A binder for this site on a YdeI/OmpD-associated family protein from Pseudomonadota faced a problem of mixed chemistry. The largely helical surface placed nonpolar side chains beside charged glutamates. Burying nonpolar groups is generally favorable, but taking water away from a charge is costly unless a polar partner replaces it.

The target sequence was: PKLSFTNQEAWEAWLETHGEAVAGVWLRIAKRSAEQSTVSYAEAVESALCYGWIDGQKQAENEHYWLQQFTPRTAKSIWSKINTAKAE

The starting binder, a nanobody (VHH), was: QVQLVETGGGLVQPGGSLRLSCTASGFTIKDYVMTWYRQAPGKQRELVAVINKSGRKKNYTDSVRGRFTISRDNTKNMVYLQMNSLKPEDTAVYYCNVALRDSWGQGTQVTVSS

Here is the predicted structure of the unmutated complex.
Amino acid sequence: PKLSFTNQEAWEAWLETHGEAVAGVWLRIAKRSAEQSTVSYAEAVESALCYGWIDGQKQAENEHYWLQQFTPRTAKSIWSKINTAKAE
Amino acid sequence: QVQLVETGGGLVQPGGSLRLSCTASGFTIKDYVMTWYRQAPGKQRELVAVINKSGRKKNYTDSVRGRFTISRDNTKNMVYLQMNSLKPEDTAVYYCNVALRDSWGQGTQVTVSS
């Protein structure tokens, strides 16, 4: 499923209520050209860490947005993702 | 300008407890997810604990779950790590940081030895 959140707090609220019930989601992340802002990639990863989720693949969507996959972590994944988020 | 200073480390026997403190200056932690990492000699730095901005959601690496507790005091600009039931495997230099930041302070040494 594709989801869009305006800010980090909304993303965290979703993780709190759905994070144990789904296998993963694609988040819309606004590019500079987007008319409406979304949670940033860095903010999304920060909150995912707290909820035991990790970022995965990226996909293009259009000139205004791109998609970032997030999934629940496996036992080893948190180590390899901590130092890679340099967006922003 | 941005500075995170870790204190509270020391030498302790297995089964003992320590409380680490992290004092932030040059910024306010209330707007950031905060972490504790550790690095044992010859090993890569590893995530130990993470706490969200409000302090309501915390997570831990499996080897410390149930023994360590991360907390924060946004009014004092401090982060803490309560470490209970310490094991020799916990011996490391401990660092606090803003999540995803790759610049590190001096850390505080924790040594668990009989």

Binding was never measured, and every structure and effect described here came from computational prediction. Residues are numbered sequentially along each chain, not by an antibody convention.

In the starting model, Val33 in the binder's CDR1 loop and Val50, Lys57 and Asn59 in CDR2 gathered around target Cys50. Binder Asn52 and Lys53 hydrogen-bonded to target Glu12 and Gln8, respectively. Framework residues Leu47 and Thr61 met target Trp79, while Leu100 in CDR3 rested against target Ala42, Val45 and Glu46. Each round altered the best design so far, called the baseline.

## Round 1: Positions 33 and 58

Val33Phe/Lys58Ser was predicted to stabilize the complex. In CDR1, Val33 had lain against target Glu46 and Cys50, and the larger phenylalanine kept those contacts while reaching target Gln8 and Ser47. Binder Lys53 also gained a salt bridge to target Glu9. Position 58 in CDR2 only grazed target Cys50, before and after. The ring's broader coverage was the likeliest explanation, although the changes were not tested separately. Both entered the baseline.

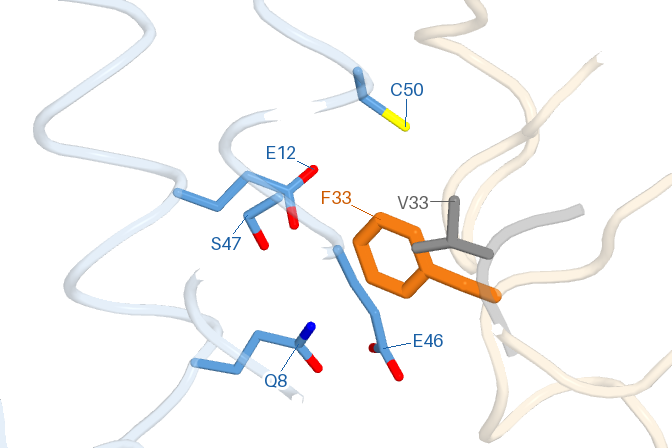
Val33Phe is shown with the old side chain in gray, the new one in orange, and target Gln8, Glu12, Glu46, Ser47 and Cys50 in blue. In every panel, a dashed line is a polar contact in that particular model; the text goes by what most predictions agree on, which may be fewer bonds.

## Round 2: Positions 33 and 53

A large destabilization was predicted for Phe33Leu/Lys53Thr. The variant could not be placed reliably on the target, so only the former contacts offered clues. Leucine lacked the flat ring that had spanned target Gln8, Glu46, Ser47 and Cys50. Threonine, short and neutral, could not reproduce the lysine's salt bridge to target Glu9 and might not have reached target Gln8. Either loss could have mattered, and the baseline was kept.

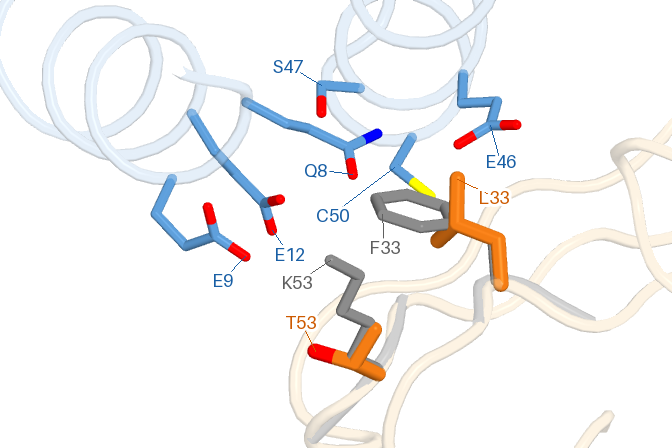
Phe33Leu/Lys53Thr is overlaid on the baseline pose beside target Gln8, Glu9, Glu46 and Cys50.

## Round 3: Positions 58 and 59

Ser58Thr/Asn59Ser was predicted to destabilize the complex greatly and was discarded. In the baseline, binder Asn59 had hydrogen-bonded to the backbone of target Leu49 and fitted against target Cys50 and Trp79. Serine retained only the cysteine contact, while Thr58 brushed target Cys50 and Asn83.

The binder also shifted, breaking the hydrogen bond from its Asn52 to target Glu12 and the salt bridge from its Lys53 to target Glu9. Asn59 may therefore have helped to hold CDR2 in register, though the threonine could have contributed to the movement.

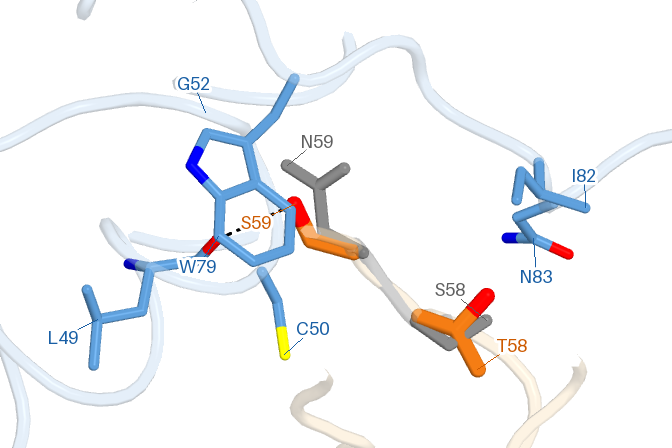
Ser58Thr/Asn59Ser appears near target Leu49, Cys50, Trp79 and Asn83, with the old binder superimposed on the new pose.

## Round 4: Positions 53 and 59

With Lys53Arg/Asn59Leu, predicted stability fell sharply. No dependable binding geometry emerged, and neither change was kept. Arginine preserved the positive charge that had faced target Glu9, but in a bulkier group. Leucine resembled asparagine in size, yet its side chain could not hydrogen-bond to the backbone of target Leu49. Conserving charge at one position and size at the other was evidently insufficient.

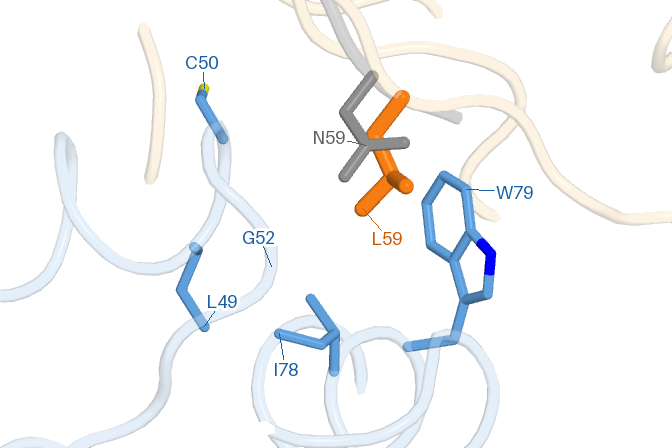
Asn59Leu is shown among target Leu49, Cys50, Gly52, Ile78 and Trp79.

## Round 5: Positions 50 and 57

Val50Asp/Lys57Met strongly destabilized the modelled complex and was rejected. The binder's position became uncertain. Its Val50 had nestled against target Leu49, Cys50 and Trp79, where an aspartate would probably lose water without finding a compensating charge. Methionine could in principle have imitated the way Lys57 lay against target Cys50 and Tyr51, but it removed a positive charge, and its separate effect was unknown.

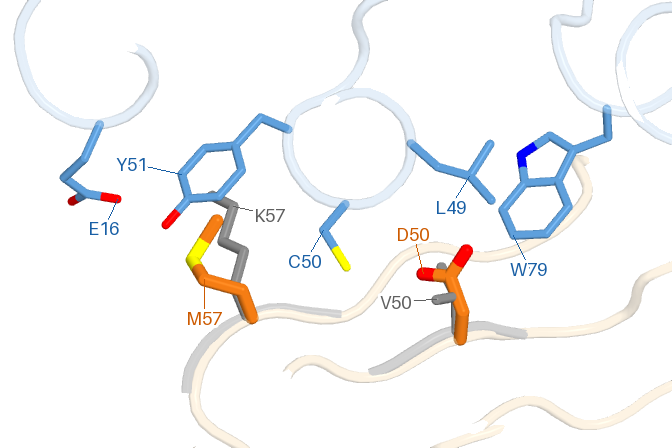
Val50Asp/Lys57Met is mapped onto the baseline pose with target Glu16, Leu49, Cys50, Tyr51 and Trp79.

## Round 6: Positions 50 and 52

The prediction for Val50Phe/Asn52Met was a far less stable complex. Without a trustworthy structure, the cause could only be inferred. Phenylalanine kept binder position 50 nonpolar but may have overfilled the space beside target Leu49, Cys50 and Trp79. Methionine removed the amide of Asn52, the hydrogen-bond partner of target Glu12. The baseline stood.

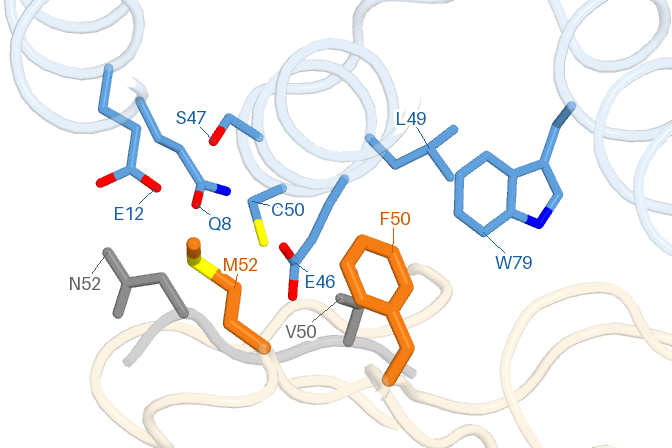
Val50Phe/Asn52Met is drawn beside target Glu12, Leu49, Cys50 and Trp79.

## Round 7: Positions 33 and 57

Phe33Asn/Lys57Met was predicted to destabilize the complex severely. It yielded no credible docked arrangement and was dropped. A small polar amide was presumably a poor substitute for the ring covering target Glu46, Ser47 and Cys50. However, Lys57Met, beside target Tyr51, had also been present in round 5, so it could have contributed to both losses.

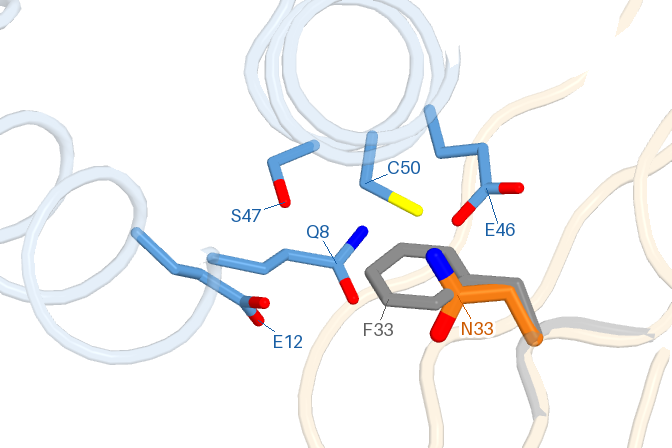
Phe33Asn is superimposed on the baseline pose near target Gln8, Glu46, Ser47 and Cys50.

## Round 8: Positions 50, 52 and 53

Val50Leu/Asn52Tyr/Lys53His brought a steep drop in computed stability, leaving the baseline in place. Its contacts could not be assigned with confidence. Leucine and tyrosine both added bulk where CDR2 already met the target, near Cys50 and Glu12 of that chain. Histidine, mostly uncharged at neutral pH, was unlikely to maintain the salt bridge to target Glu9. Crowding and lost polar pairing were both plausible causes.

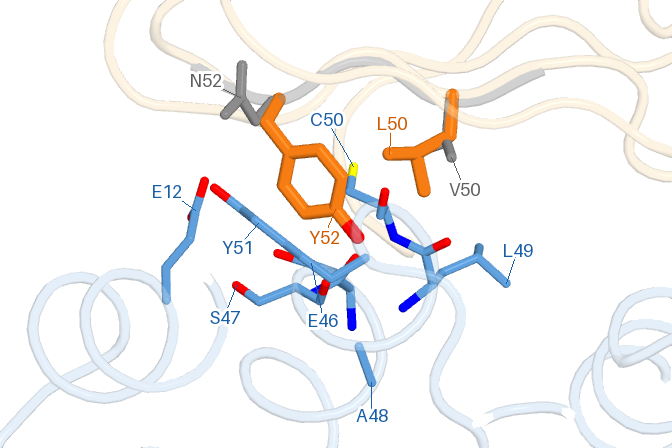
Val50Leu/Asn52Tyr is overlaid on the baseline pose with target Glu12, Leu49, Cys50 and Tyr51.

## Round 9: Positions 52 and 100

Asn52Lys/Leu100Thr was expected to destabilize the complex substantially and was set aside. No reliable placement was found. Lysine offered a charge complementary to target Glu12, but it may have been too long for the geometry that suited asparagine. In CDR3, Leu100 had only skimmed target Val45, Leu49, Ile82 and Lys86 in the baseline. Its loose fit made the change at position 52 the stronger suspect, without clearing the threonine.

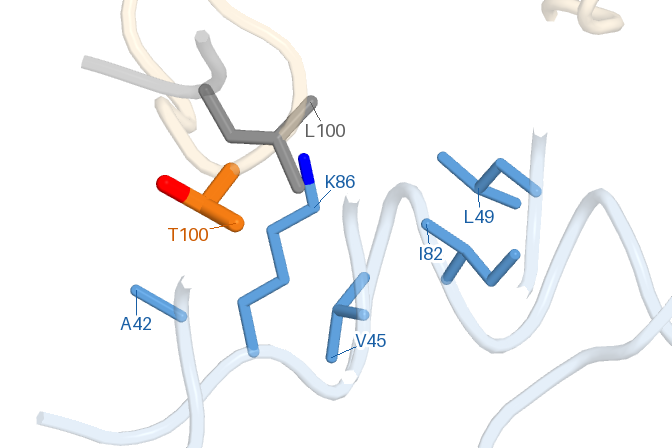
Leu100Thr is shown with target Ala42, Val45, Leu49, Ile82 and Lys86.

## Round 10: Positions 52 and 53

For Asn52Tyr/Lys53Ser, the predicted destabilization was large. The binding mode was unresolved, and the baseline was retained. These changes replaced the neighboring partners of target Gln8, Glu9 and Glu12. Both new side chains could form hydrogen bonds, but tyrosine was much longer than asparagine, and serine much shorter than lysine. Their hydroxyls probably lay at unsuitable distances, and neither supplied a positive charge.

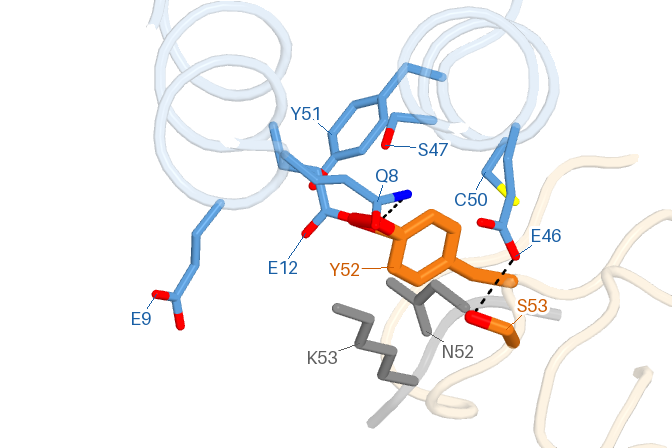
Asn52Tyr/Lys53Ser appears beside target Gln8, Glu9, Glu12 and Tyr51.

## Round 11: Positions 99 and 100

Ala99Leu/Leu100Gln stabilized the modelled complex, and both CDR3 changes joined the baseline. Ala99 had contacted target Glu46, and leucine extended that packing to target Leu49. At position 100, glutamine replaced glancing contacts with hydrogen bonds to target Glu46 and the backbone of target Ala42, while its own backbone bonded to target Lys86. The gain could have come from fuller packing, the new polar links or both.

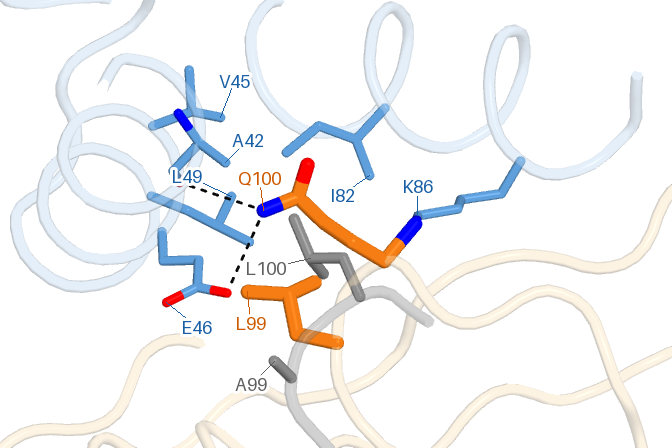
Ala99Leu/Leu100Gln is drawn with target Ala42, Glu46, Leu49 and Lys86.

## Round 12: Positions 50 and 102

Val50Gly/Asp102Tyr was predicted to destabilize the complex markedly. It produced no well-defined pose and was not carried forward. Glycine removed the side chain that had met target Leu49, Cys50 and Trp79, probably leaving a gap and loosening the backbone. Asp102 in CDR3 had made only marginal contact with target Lys86 and Glu88, although a bulky tyrosine there might also have disturbed the loop.

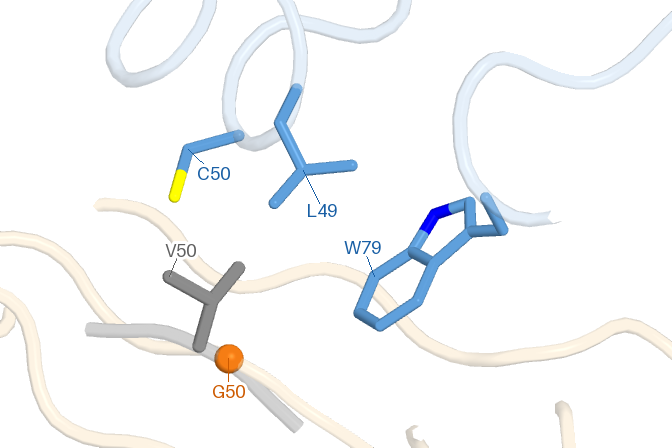
Val50Gly is shown facing target Leu49, Cys50 and Trp79.

## Round 13: Positions 58 and 100

Ser58Thr/Gln100Leu lowered predicted stability, so the baseline was unchanged. Restoring leucine erased the hydrogen bonds to target Ala42, Glu46 and Lys86, leaving only a light touch on target Ile82. Thr58, like serine, scarcely reached target Cys50. The lost bonds offered the clearest explanation, but Ser58Thr had also accompanied the decline in round 3 and could not be assumed harmless.

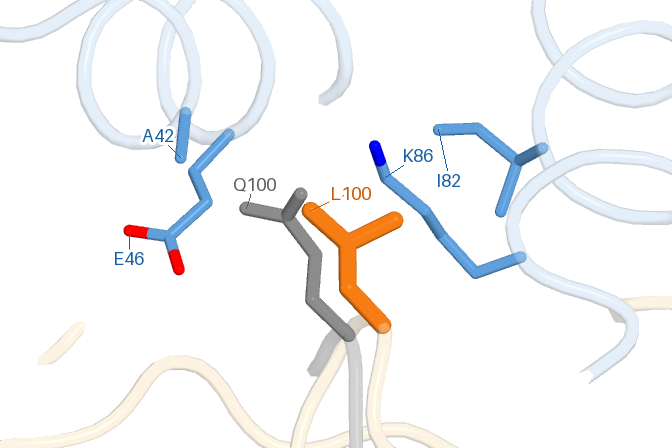
Gln100Leu appears among target Ala42, Glu46, Ile82 and Lys86.

## Round 14: Positions 51 and 58

A less stable complex was predicted for Ile51Leu/Ser58Tyr, which was rejected. Both CDR2 positions stayed at the fringe of target Cys50, so their direct contacts did not explain the result. Elsewhere, binder Thr61 lost its packing against target Trp79, suggesting an indirect effect on the adjoining framework.

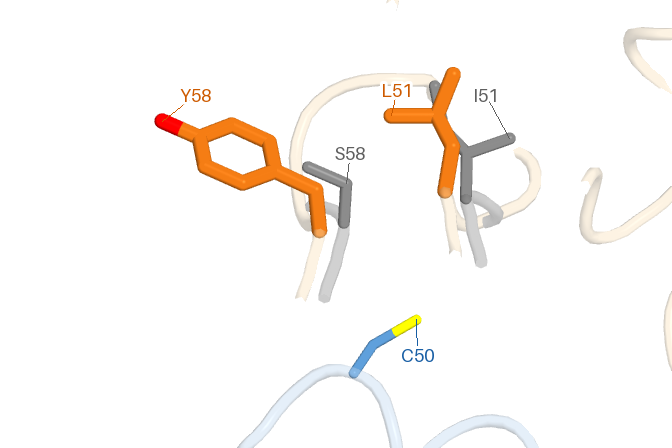
Ile51Leu/Ser58Tyr is shown near target Cys50.

## Round 15: Positions 29, 58 and 100

Ile29Val/Ser58Gly/Gln100Phe was predicted to stabilize the complex and became the baseline. Phe100 gave up the glutamine's hydrogen bonds and settled against target Val45 and Ile82. Such an exchange can be favorable, because exposed hydrogen bonds compete with water, whereas a ring can bury a broad nonpolar surface. Position 29 in CDR1 made no persistent target contact in either form, and position 58 still only grazed target Cys50. Either might nevertheless have helped through loop shape, so phenylalanine could not take sole credit.

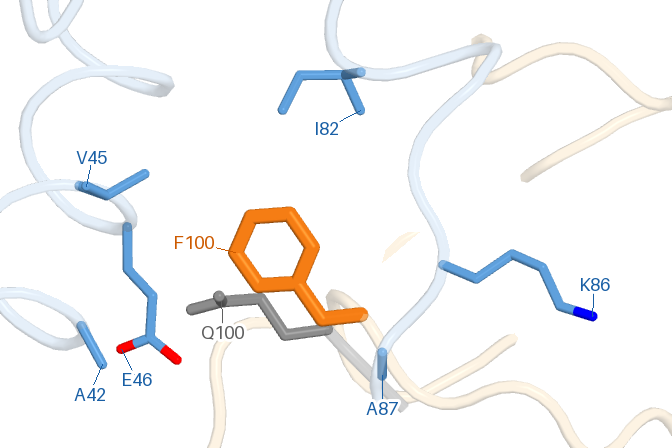
Gln100Phe is drawn beside target Ala42, Val45, Glu46, Ile82 and Lys86.

## Round 16: Positions 33, 99 and 100

Phe33Tyr/Leu99Asn/Phe100Leu destabilized the computed complex and was not adopted. Tyr33 preserved the ring's packing and added hydrogen bonds to target Glu12 and Ser47. Asn99, however, lost target Leu49 and hardly met target Glu46, while Leu100 lay against target Val45 and Glu46 and no longer against target Ile82.

Binder Asp62 gained a salt bridge to target Arg73, but binder Arg65 brought a like charge near that same residue. The backbone of binder Tyr60 also lost its hydrogen bond to target Trp79. The new polar bonds apparently failed to offset these costs, and the effect of tyrosine alone remained unknown.

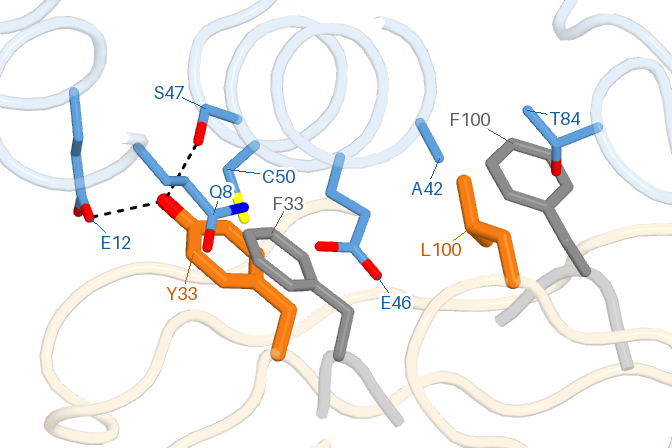
Phe33Tyr/Phe100Leu is shown with target Gln8, Glu12, Glu46, Ser47 and Cys50.

## The resulting design

The best design came from round 15 and was predicted to form a far more stable complex than the starting nanobody. Its sequence was: QVQLVETGGGLVQPGGSLRLSCTASGFTVKDYFMTWYRQAPGKQRELVAVINKSGRKGNYTDSVRGRFTISRDNTKNMVYLQMNSLKPEDTAVYYCNVLFRDSWGQGTQVTVSS

It carried Ile29Val/Val33Phe/Lys58Gly/Ala99Leu/Leu100Phe, and its interface was modelled with moderate confidence.

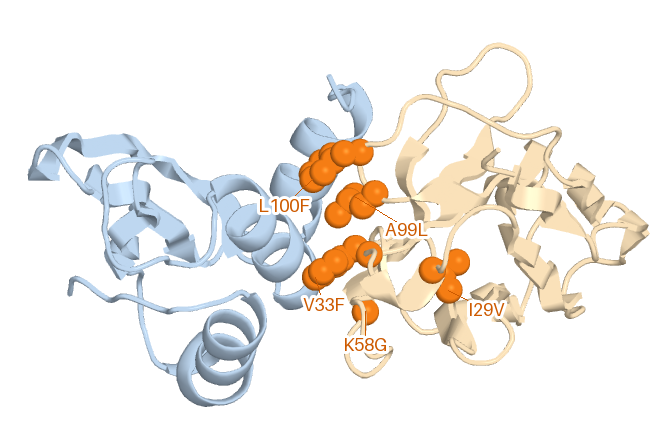
The whole final complex is shown with the target in pale blue, the binder in pale orange, and side chains that differ from the start as orange spheres.

The predictions favored well-fitted packing around target Glu46, Leu49 and Cys50, supplied by an aromatic Phe33, a compact Val50 and a nonpolar Leu99 on the binder. At position 100, designs with glutamine's hydrogen bonds or phenylalanine's packing on target Val45 and Ile82 both advanced, and the best carried phenylalanine. Binder Leu47, Tyr60 and Thr61 engaged target Trp79 but were never varied.

Around this core, the predictions favored keeping the binder's polar residues: Asn52 for target Glu12, Lys53 for target Gln8, Asn59 for the backbone of target Leu49, and Lys57 along target Cys50 and Tyr51. The salt bridge to target Glu9 was not among the final contacts. Small serine or glycine at binder position 58 accompanied gains.

Because every round combined changes, the cautions remained inferences. The predictions disfavored designs that charged, enlarged or removed the Val50 side chain, replaced the ring at position 33 with leucine or asparagine, or exchanged the asparagines and lysines at binder positions 52, 53, 57 and 59 for side chains of different reach or chemistry.